# Side-chain edits in a minibinder against an SRPBCC domain-containing protein

A tryptophan, set in a loop between a histidine and an isoleucine, was the most distinctive residue of the site examined here. It belonged to the target, an SRPBCC domain-containing protein from Chitinophagaceae, against which a helical minibinder of 73 residues was edited. Binding was never measured, and every structure and effect described below came from a computational prediction.

Target sequence: MKHNTSDFNCSITVPASASRAFQSICNVDAWWTTDLHGNTQHLNDSFTVAFYGETFVKFLITEMLPEKKIIWLVTDCYLHWIENKHEWTNTRVIWEIVQQGNQTHIHMTHEGLIPSAECYASCKEGWNEHIRGSLFQLLTQGKGNPVLPK

Starting binder sequence: QESARAEMLERLRAVQSGPVKPDEAVFERFFALYEEARRELEEDGGASEEELRALSRAYMLMYMLFMAAQRNQ

This is the structural model for those sequences.
Amino acid sequence: MKHNTSDFNCSITVPASASRAFQSICNVDAWWTTDLHGNTQHLNDSFTVAFYGETFVKFLITEMLPEKKIIWLVTDCYLHWIENKHEWTNTRVIWEIVQQGNQTHIHMTHEGLIPSAECYASCKEGWNEHIRGSLFQLLTQGKGNPVLPK
Amino acid sequence: QESARAEMLERLRAVQSGPVKPDEAVFERFFALYEEARRELEEDGGASEEELRALSRAYMLMYMLFMAAQRNQ
């Protein structure tokens, strides 16, 4: 039985292979933001995504099982629009990939992003836009919709 | 006198309905209103987390509209 946690989670199902899903998740600048610094492809890589208003999030890839699972640990962040600027620090973004026939299910859990978090409503909106919109579009139409820096 | 929250929501509606395009100046003003709206809620001493979350959600909606507009320039 799934624990009744309130960690944010989001799922999409796409007509693509687990290999394509895995590679596309790792191509972060194709679906999330083009203001990407560092490396996103291998275990122990670290990368930083940046957004408007000096917002950034730094990640360390702490688990990588090809075509199955990826864990990004948030090692530092600055969320410009809230008081608790470092609220994502020490949270984890957990990707799980399961292929069933011609379809692949991608499930993301943001462990530590809970409804009591100051950013929850805004970050939920951002995750839904980028995963259900942009990443889905990347995997179904070949082109995502990442945030473009100014 | 209108609250910063009321003005913020009015500006969001104007962008959502289409007459106002969210360029950088529009978004910078919107962010300033968001910050003022947060201060107003905190000064009330008992602003619910629900009110603060609604404000953050409205900010993120405008942020997404601004980013979409920048992509189409």
């Amino acid at each position: 039985m799934k624990h009744n946690t309130s960690d944010f989670n989001c799922s999409i199902t796409v007509p693509a292979s687990a290999s394509r899903a895995f590679q596309s998740i790792c191509n972060v600048d194709a679906w999330w933001t083009t203001d990407l610094h560092g490396n996103t492809q291998h275990l122990n890589d670290s990368f930083t995504v940046a957004f408007y208003g000096e917002t950034f999030v730094k990640f360390l890839i702490t688990e990588m099982l090809p075509e199955k699972k990826i864990i990004w640990l948030v090692t530092d962040c600055y969320l410009h629009w809230i008081e608790n600027k470092h609220e994502w620090t020490n949270t984890r973004v957990i990707w799980e990939i399961v292929q069933q026939g011609n379809q692949t299910h991608i499930h993301m859990t943001h462990e530590g992003l809970i409804p009591s978090a100051e950013c929850y409503a805004s970050c939920k909106e951002g995750w839904n836009e980028h995963i259900r919109g942009s990443l889905f579009q990347l995997l179904t139409q070949g082109k995502g919709n990442p945030v473009l820096p100014k | 006198q209108e609250s910063a929250r009321a003005e913020m929501l009015e500006r969001l509606r104007a962008v959502q309905s289409g007459p106002v395009k969210p360029d950088e100046a529009v978004f910078e003003r919107f962010f300033a209103l968001y910050e003022e709206a947060r201060r107003e809620l905190e000064e009330d001493g008992g602003a619910s987390e629900e009110e603060l979350r609604a404000l953050s959600r409205a900010y993120m909606l405008m942020y997404m509209l601004f980013m979409a507009a920048q992509r189409n320039q």

A script chose the edits. Each variant was made from the best design so far, called the current lead, and was compared with it.

## Tyr59 to Trp, Met60 to Tyr and Phe66 to Asp

The first variant combined Tyr59 to Trp, Met60 to Tyr and Phe66 to Asp in the binder's third helix, and the predicted effect was negative. Two side chains grew bulkier, and a hydrophobic ring gave way to a charge. Neither this variant nor the starting design could be placed reliably on the target, so no contact or single edit could be blamed.

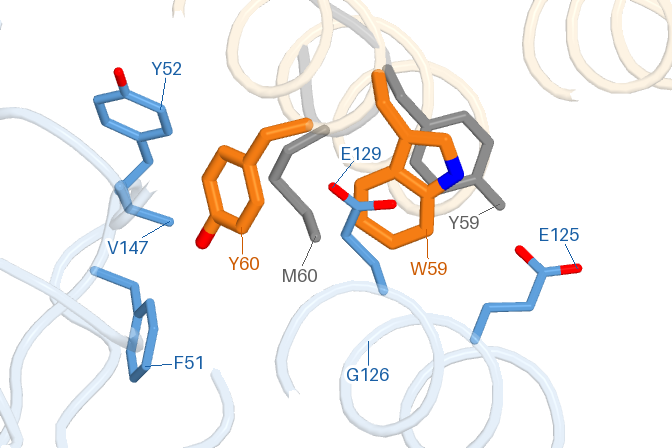
Met60 to Tyr and Tyr59 to Trp, with the old binder laid onto the new pose, old side chains in gray, new ones in orange, and target residues including Tyr52, Glu125 and Val147 in blue. Only one of the repeated predictions is pictured each time, with dashes for its possible hydrogen bonds; some don't hold up in repeat predictions, and the text doesn't count them.

## Arg57 to Tyr

Changing Arg57 to Tyr, also in the third helix, was predicted to be harmful. A flexible, positive side chain became a neutral aromatic one, but the binder's position remained uncertain and the contacts offered no explanation.

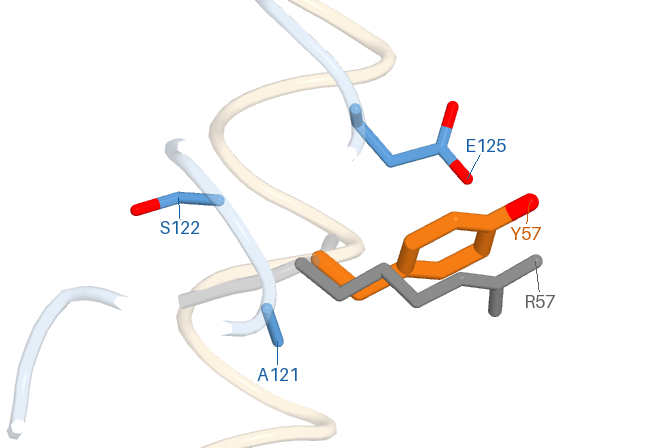
Arg57 to Tyr, shown with target residues Ala121, Ser122 and Glu125.

## Tyr59 to Phe

The conservative edit Tyr59 to Phe was computed to be unfavorable. It removed only a hydroxyl, which suggested some value in that group, although no dependable model of the complex was available to show a partner for it. The starting design remained the current lead.

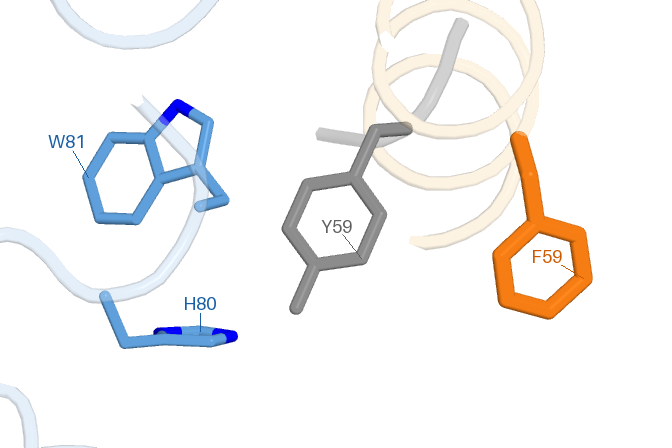
Tyr59 to Phe beside the target's His80 and Trp81.

## Arg53 to Gln

With Arg53 to Gln in the third helix, the variant was expected to be a stronger binder, and it became the current lead. Whereas the arginine design had no settled position, Gln53 lay against the target's Ala121 and formed hydrogen bonds to the backbone of Pro115, Ala117 and Ala121.

A glutamine amide can both donate and accept hydrogen bonds, which probably suited this stretch of target backbone, where a loop led into a helix. The arginine side chain is longer and can only donate. The complex was now defined well enough for the binder's other contacts to be read.

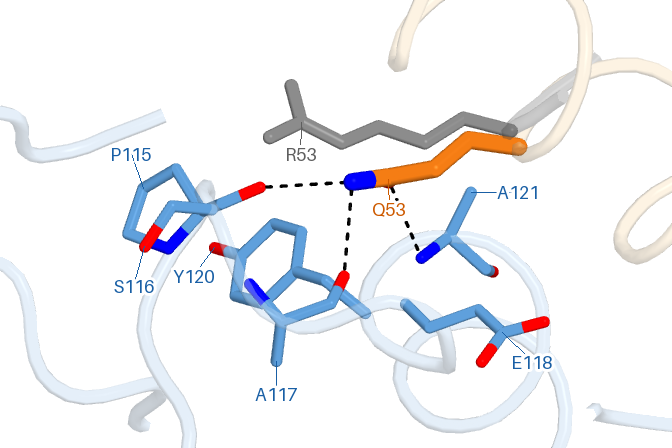
Arg53 to Gln with the target segment that includes Pro115, Ala117 and Ala121.

## Tyr59 to Trp

Made alone in the new lead, Tyr59 to Trp was expected to hurt considerably. Tyr59 had rested against the target's His80 and Trp81 and formed a hydrogen bond to His80, whereas the tryptophan variant had no reliable placement. Tryptophan is wider and lacks the hydroxyl. Taken with the earlier phenylalanine result, this suggested that both the size and the polar tip of tyrosine mattered.

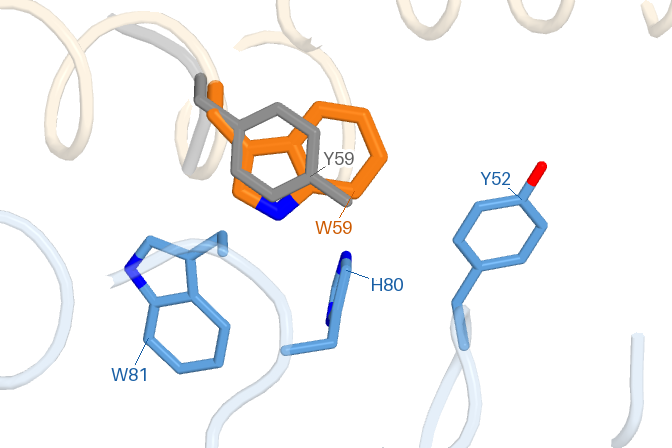
Tyr59 to Trp among target residues Tyr52, His80 and Trp81.

## Phe31 to Asp

In the second helix, Phe31 to Asp had a negative predicted effect. The phenylalanine ring had been in contact with the target's His80 and Trp81, and with aspartate the arrangement of the complex became uncertain. A short, charged side chain could not supply the same nonpolar surface, on which this particular lead may have depended.

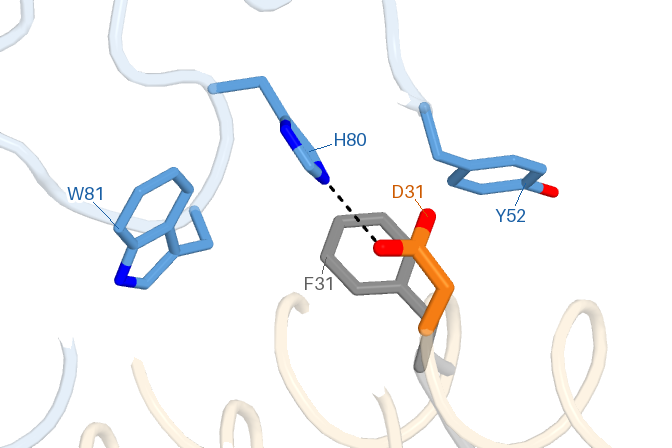
Phe31 to Asp, with Tyr52, His80 and Trp81 of the target.

## Tyr34 to Asn, Tyr59 to Trp and Gln70 to Arg

A variant carrying Tyr34 to Asn, Tyr59 to Trp and Gln70 to Arg was expected to be a much weaker binder. In the current lead, Tyr34 reached from the second helix to lie against the target's Trp81 and hydrogen-bond to its backbone. Tyr59 engaged the same loop, while Gln70, late in the third helix, had no consistent partner.

The edited binder could not be positioned with confidence. Since Tyr59 to Trp had been very damaging alone, the cost of the other two edits, if any, remained unknown.

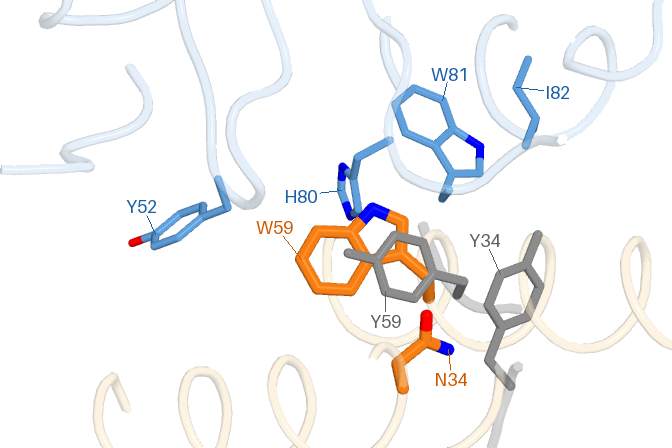
Tyr59 to Trp and Tyr34 to Asn near target residues His80, Trp81 and Ile82.

## Arg57 to Leu, Tyr63 to Phe and Met64 to Phe

Together, Arg57 to Leu, Tyr63 to Phe and Met64 to Phe in the third helix were predicted to be harmless but of no clear benefit. Leu57 preserved the packing against the target's Ala121 and Glu125 but lost arginine's salt bridge to Glu125. Phe63 kept the contact with target Tyr52 and added Val147. Phe64 touched Glu125 and Glu129, as methionine had, and extended to Gly126 and His130. Elsewhere, the binder's Glu49 came to rest on target Ser116.

Broader packing may have offset the lost salt bridge, though the edits were not separated. The current lead was unchanged.

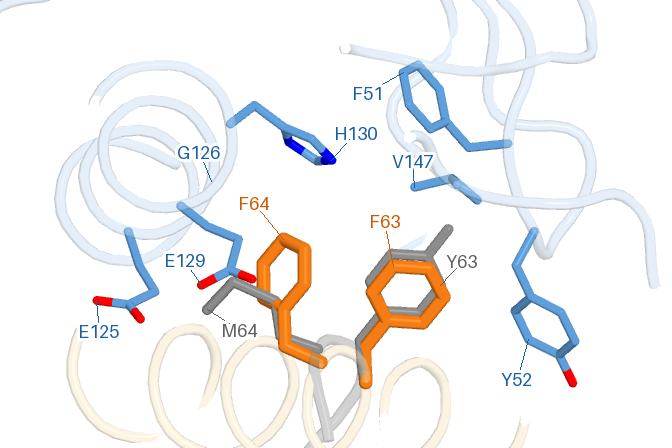
Met64 to Phe and Tyr63 to Phe, with target residues including Tyr52, Glu129, His130 and Val147.

## Gln53 to Phe, Arg57 to Leu and Met60 to Leu

The combination of Gln53 to Phe, Arg57 to Leu and Met60 to Leu was computed to be highly unfavorable. It removed the amide that bonded to the target backbone and the charge that paired with Glu125. It also put a branched side chain where methionine had fitted against the target's Trp81, Ser122 and Glu125. No trustworthy binding arrangement remained. Loss of the polar anchors was a plausible cause, but no edit could be singled out.

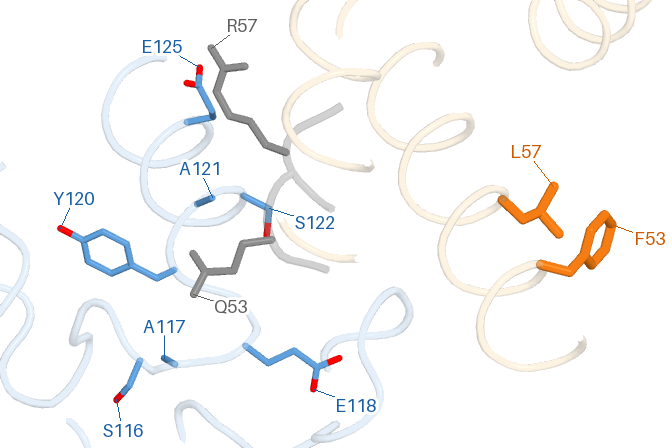
Gln53 to Phe and Arg57 to Leu, with the variant laid onto the earlier design's pose beside target residues including Ala117, Ala121 and Glu125.

## Arg38 to Tyr

The predicted effect of Arg38 to Tyr, in the second helix, was strongly negative. Arg38 had formed a salt bridge with Glu118 in a target loop, and after the edit the binder's location was in doubt. Tyrosine cannot complement a negative charge as arginine does, so the result pointed to an important role for this ion pair.

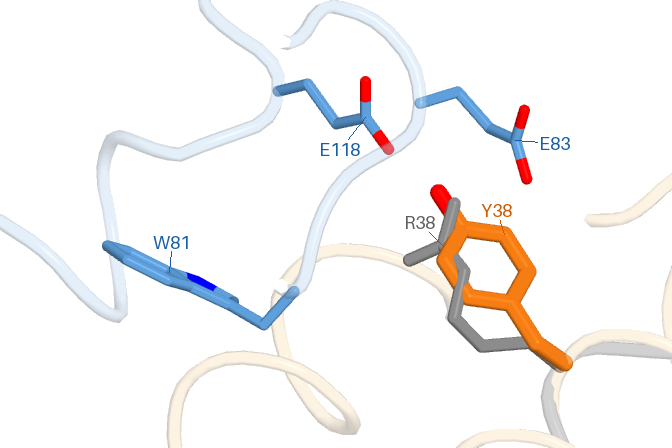
Arg38 to Tyr, with the variant laid onto the earlier design's pose near the target's Trp81, Glu83 and Glu118.

## Gln53 to Leu

Gln53 to Leu was predicted to be very harmful. Leucine is fairly close to glutamine in bulk, but its side chain cannot hydrogen-bond to the backbone of the target's Pro115, Ala117 and Ala121, and the variant lacked a well-defined fit. Filling the space with a nonpolar group was apparently insufficient.

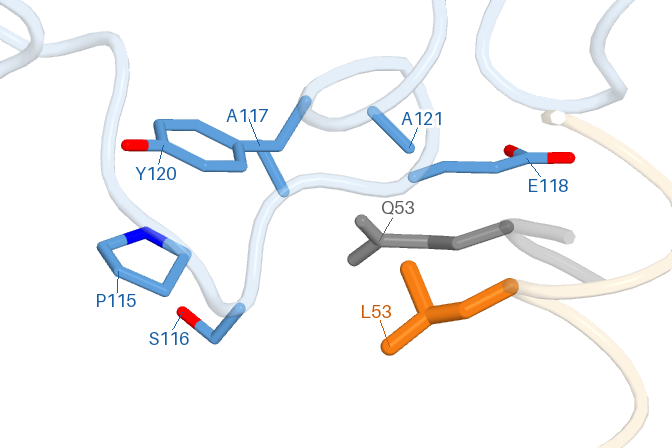
Gln53 to Leu alongside target residues including Pro115, Ala117 and Ala121.

## Leu61 to Phe

Enlarging Leu61 to Phe in the third helix was expected to hurt. Leucine had leaned on the target's Glu125, whereas the contacts of phenylalanine could not be established because the modelled complex was unreliable. The rigid ring may have been too large to sit comfortably against the target helix.

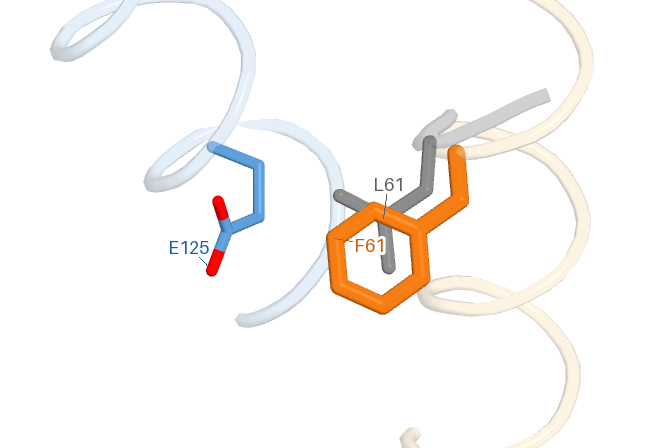
Leu61 to Phe next to the target's Glu125.

## Arg57 to Pro

Arg57 to Pro gave a variant expected to be a far weaker binder. Arginine had supplied packing against the target's Ala121 and Glu125 and a salt bridge to the latter; with proline, no credible placement emerged. Leucine had been tolerated here in combination with other edits, so the missing charge was probably not the whole explanation. Proline lacks a backbone amide hydrogen and may have distorted the third helix.

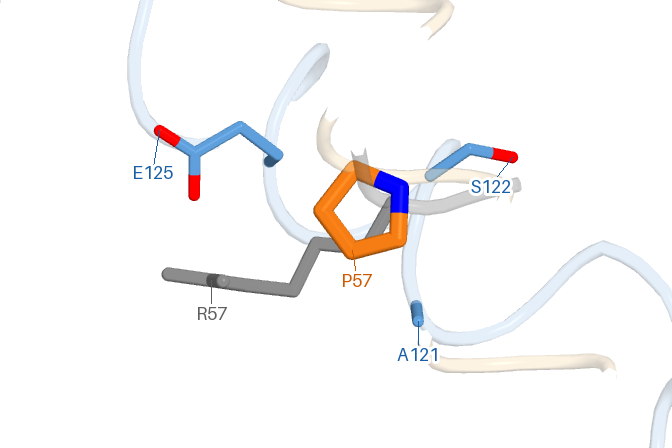
Arg57 to Pro, shown with Ala121, Ser122 and Glu125 of the target.

## Tyr63 to Phe, Met64 to Phe and Met67 to Gln

The set Tyr63 to Phe, Met64 to Phe and Met67 to Gln was computed to be highly favorable, and all three joined Gln53 in the current lead. Phe63 again added the target's Val147 to the existing contact with Tyr52. Where Met64 had met Glu125 and Glu129, Phe64 lay across Gly126, Glu129 and His130, plausibly because glycine left room for a flat ring. Further along the third helix, Gln67 retained methionine's contact with Val147 and gained a hydrogen bond to the backbone of target Leu148.

The same two phenylalanines had brought no net gain alongside Arg57 to Leu. The difference could therefore have come from keeping Arg57, from adding Gln67, or from both.

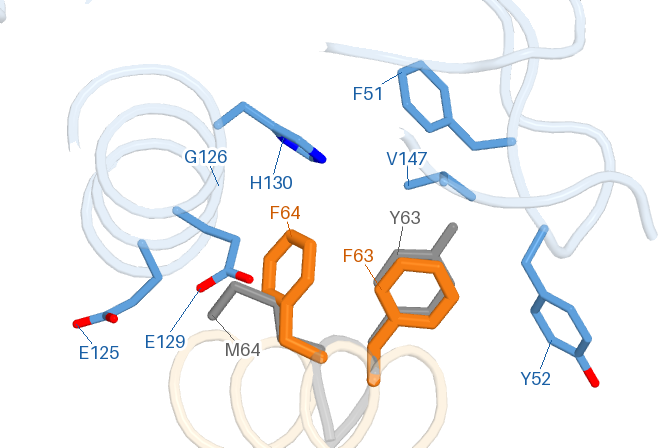
Met64 to Phe and Tyr63 to Phe among target residues including Tyr52, Gly126, His130 and Val147.

## Phe63 to Leu

For Phe63 to Leu, the predicted effect was negative. Leucine still touched the target's Tyr52 but no longer reached Val147. Its neighbors in the binder also changed: Gln67 lost its hydrogen bond to Leu148, Phe64 exchanged His130 for Glu125, and Met60 lost contact with Glu125. The aromatic ring therefore seemed to help seat this whole end of the helix, and Phe63 was retained.

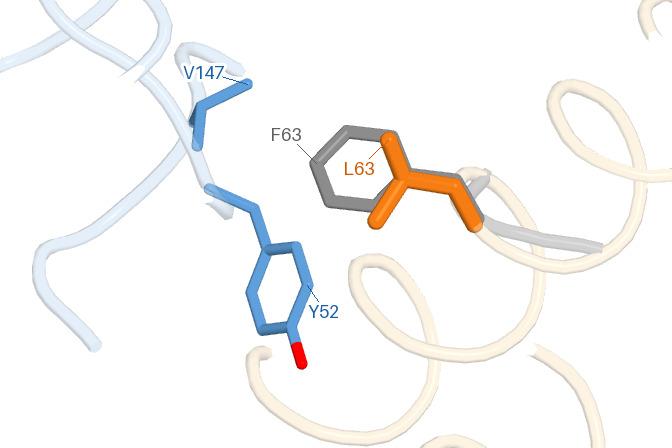
Phe63 to Leu with the target's Tyr52 and Val147.

## Gln53 to Asn

Shortening Gln53 to Asn was expected to hurt severely. Asparagine stayed against the target's Ala121 but made none of glutamine's hydrogen bonds to the backbone. In addition, the binder's Arg57 lost its contact with Ala121, and Leu61 its contact with Glu125. The two amides differ by a single methylene group, so reach appeared to matter along with chemistry. Gln53 stayed in the current lead.

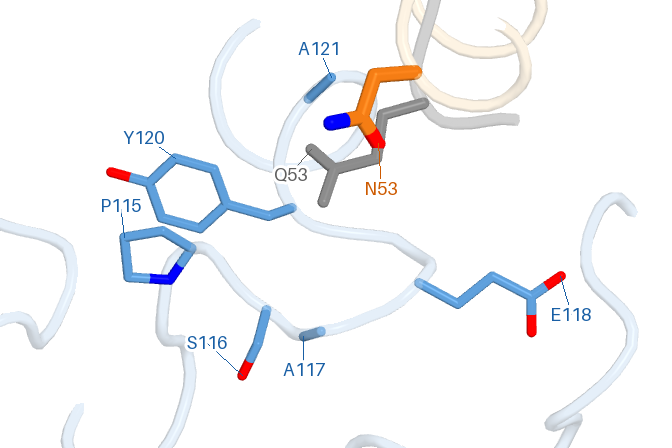
Gln53 to Asn beside target residues including Pro115, Ala117 and Ala121.

## Phe31 to Asp and Glu49 to Leu

Pairing Phe31 to Asp with Glu49 to Leu was predicted to be helpful, and both edits were kept. Early in the third helix, Glu49 had only grazed the target's Ser116, whereas Leu49 settled against it. Phe31 had rested on target His80 in this lead, and Asp31 made only marginal contact with His80 and Tyr52. The binder also gave up the hydrogen bond from Gln53 to Ala121 and the contact between Met60 and Glu125.

Phe31 to Asp had been unfavorable alone, which made Leu49 a tempting explanation. That result, however, came from an earlier lead in which Phe31 also touched Trp81. The ring may since have become dispensable, and neither edit could be credited separately.

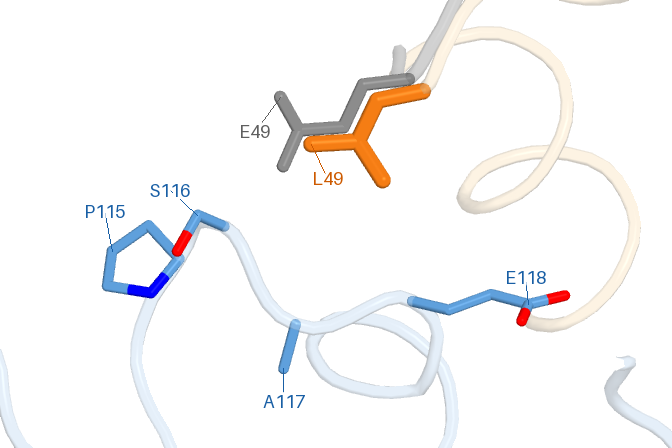
Glu49 to Leu with the target loop residues Pro115, Ser116, Ala117 and Glu118.

## The accumulated edits

This last variant was the best overall and was expected to be a much stronger binder than the starting design, with a confidently predicted interface. It carried Phe31 to Asp, Glu49 to Leu, Arg53 to Gln, Tyr63 to Phe, Met64 to Phe and Met67 to Gln.

Final binder sequence: QESARAEMLERLRAVQSGPVKPDEAVFERFDALYEEARRELEEDGGASLEELQALSRAYMLMFFLFQAAQRNQ

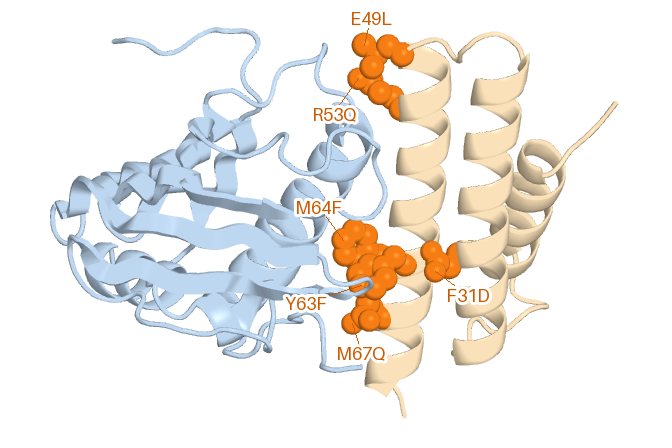
The whole final complex, with the target in pale blue, the binder in pale orange and the side chains that differ from the start as orange spheres.

The predictions favored an interface carried mainly by the binder's third helix. Its clearest requirement was glutamine at position 53, long and polar enough to bond to the target backbone at Pro115 and Ala117. Tyr59 suited the target's His80 and Trp81, supported by Tyr34 and Met60, which were never edited alone. Arginines at binder positions 38 and 57 complemented the target's Glu118 and Glu125, and Phe63 spanned Tyr52 and Val147. Leu49, Phe64 and Gln67 added packing or backbone hydrogen bonding, although they, like Asp31, were favored only in combinations.

The same predictions argued against arginine, leucine or asparagine at binder position 53, tryptophan or phenylalanine at 59, tyrosine at 38 or 57, and proline at 57. They also disfavored enlarging Leu61 to a ring or reducing Phe63 to leucine. Overall, they favored side chains with the reach to bond to the target's loop backbone, positive charges opposite Glu118 and Glu125, and aromatic rings sized to the surfaces they covered.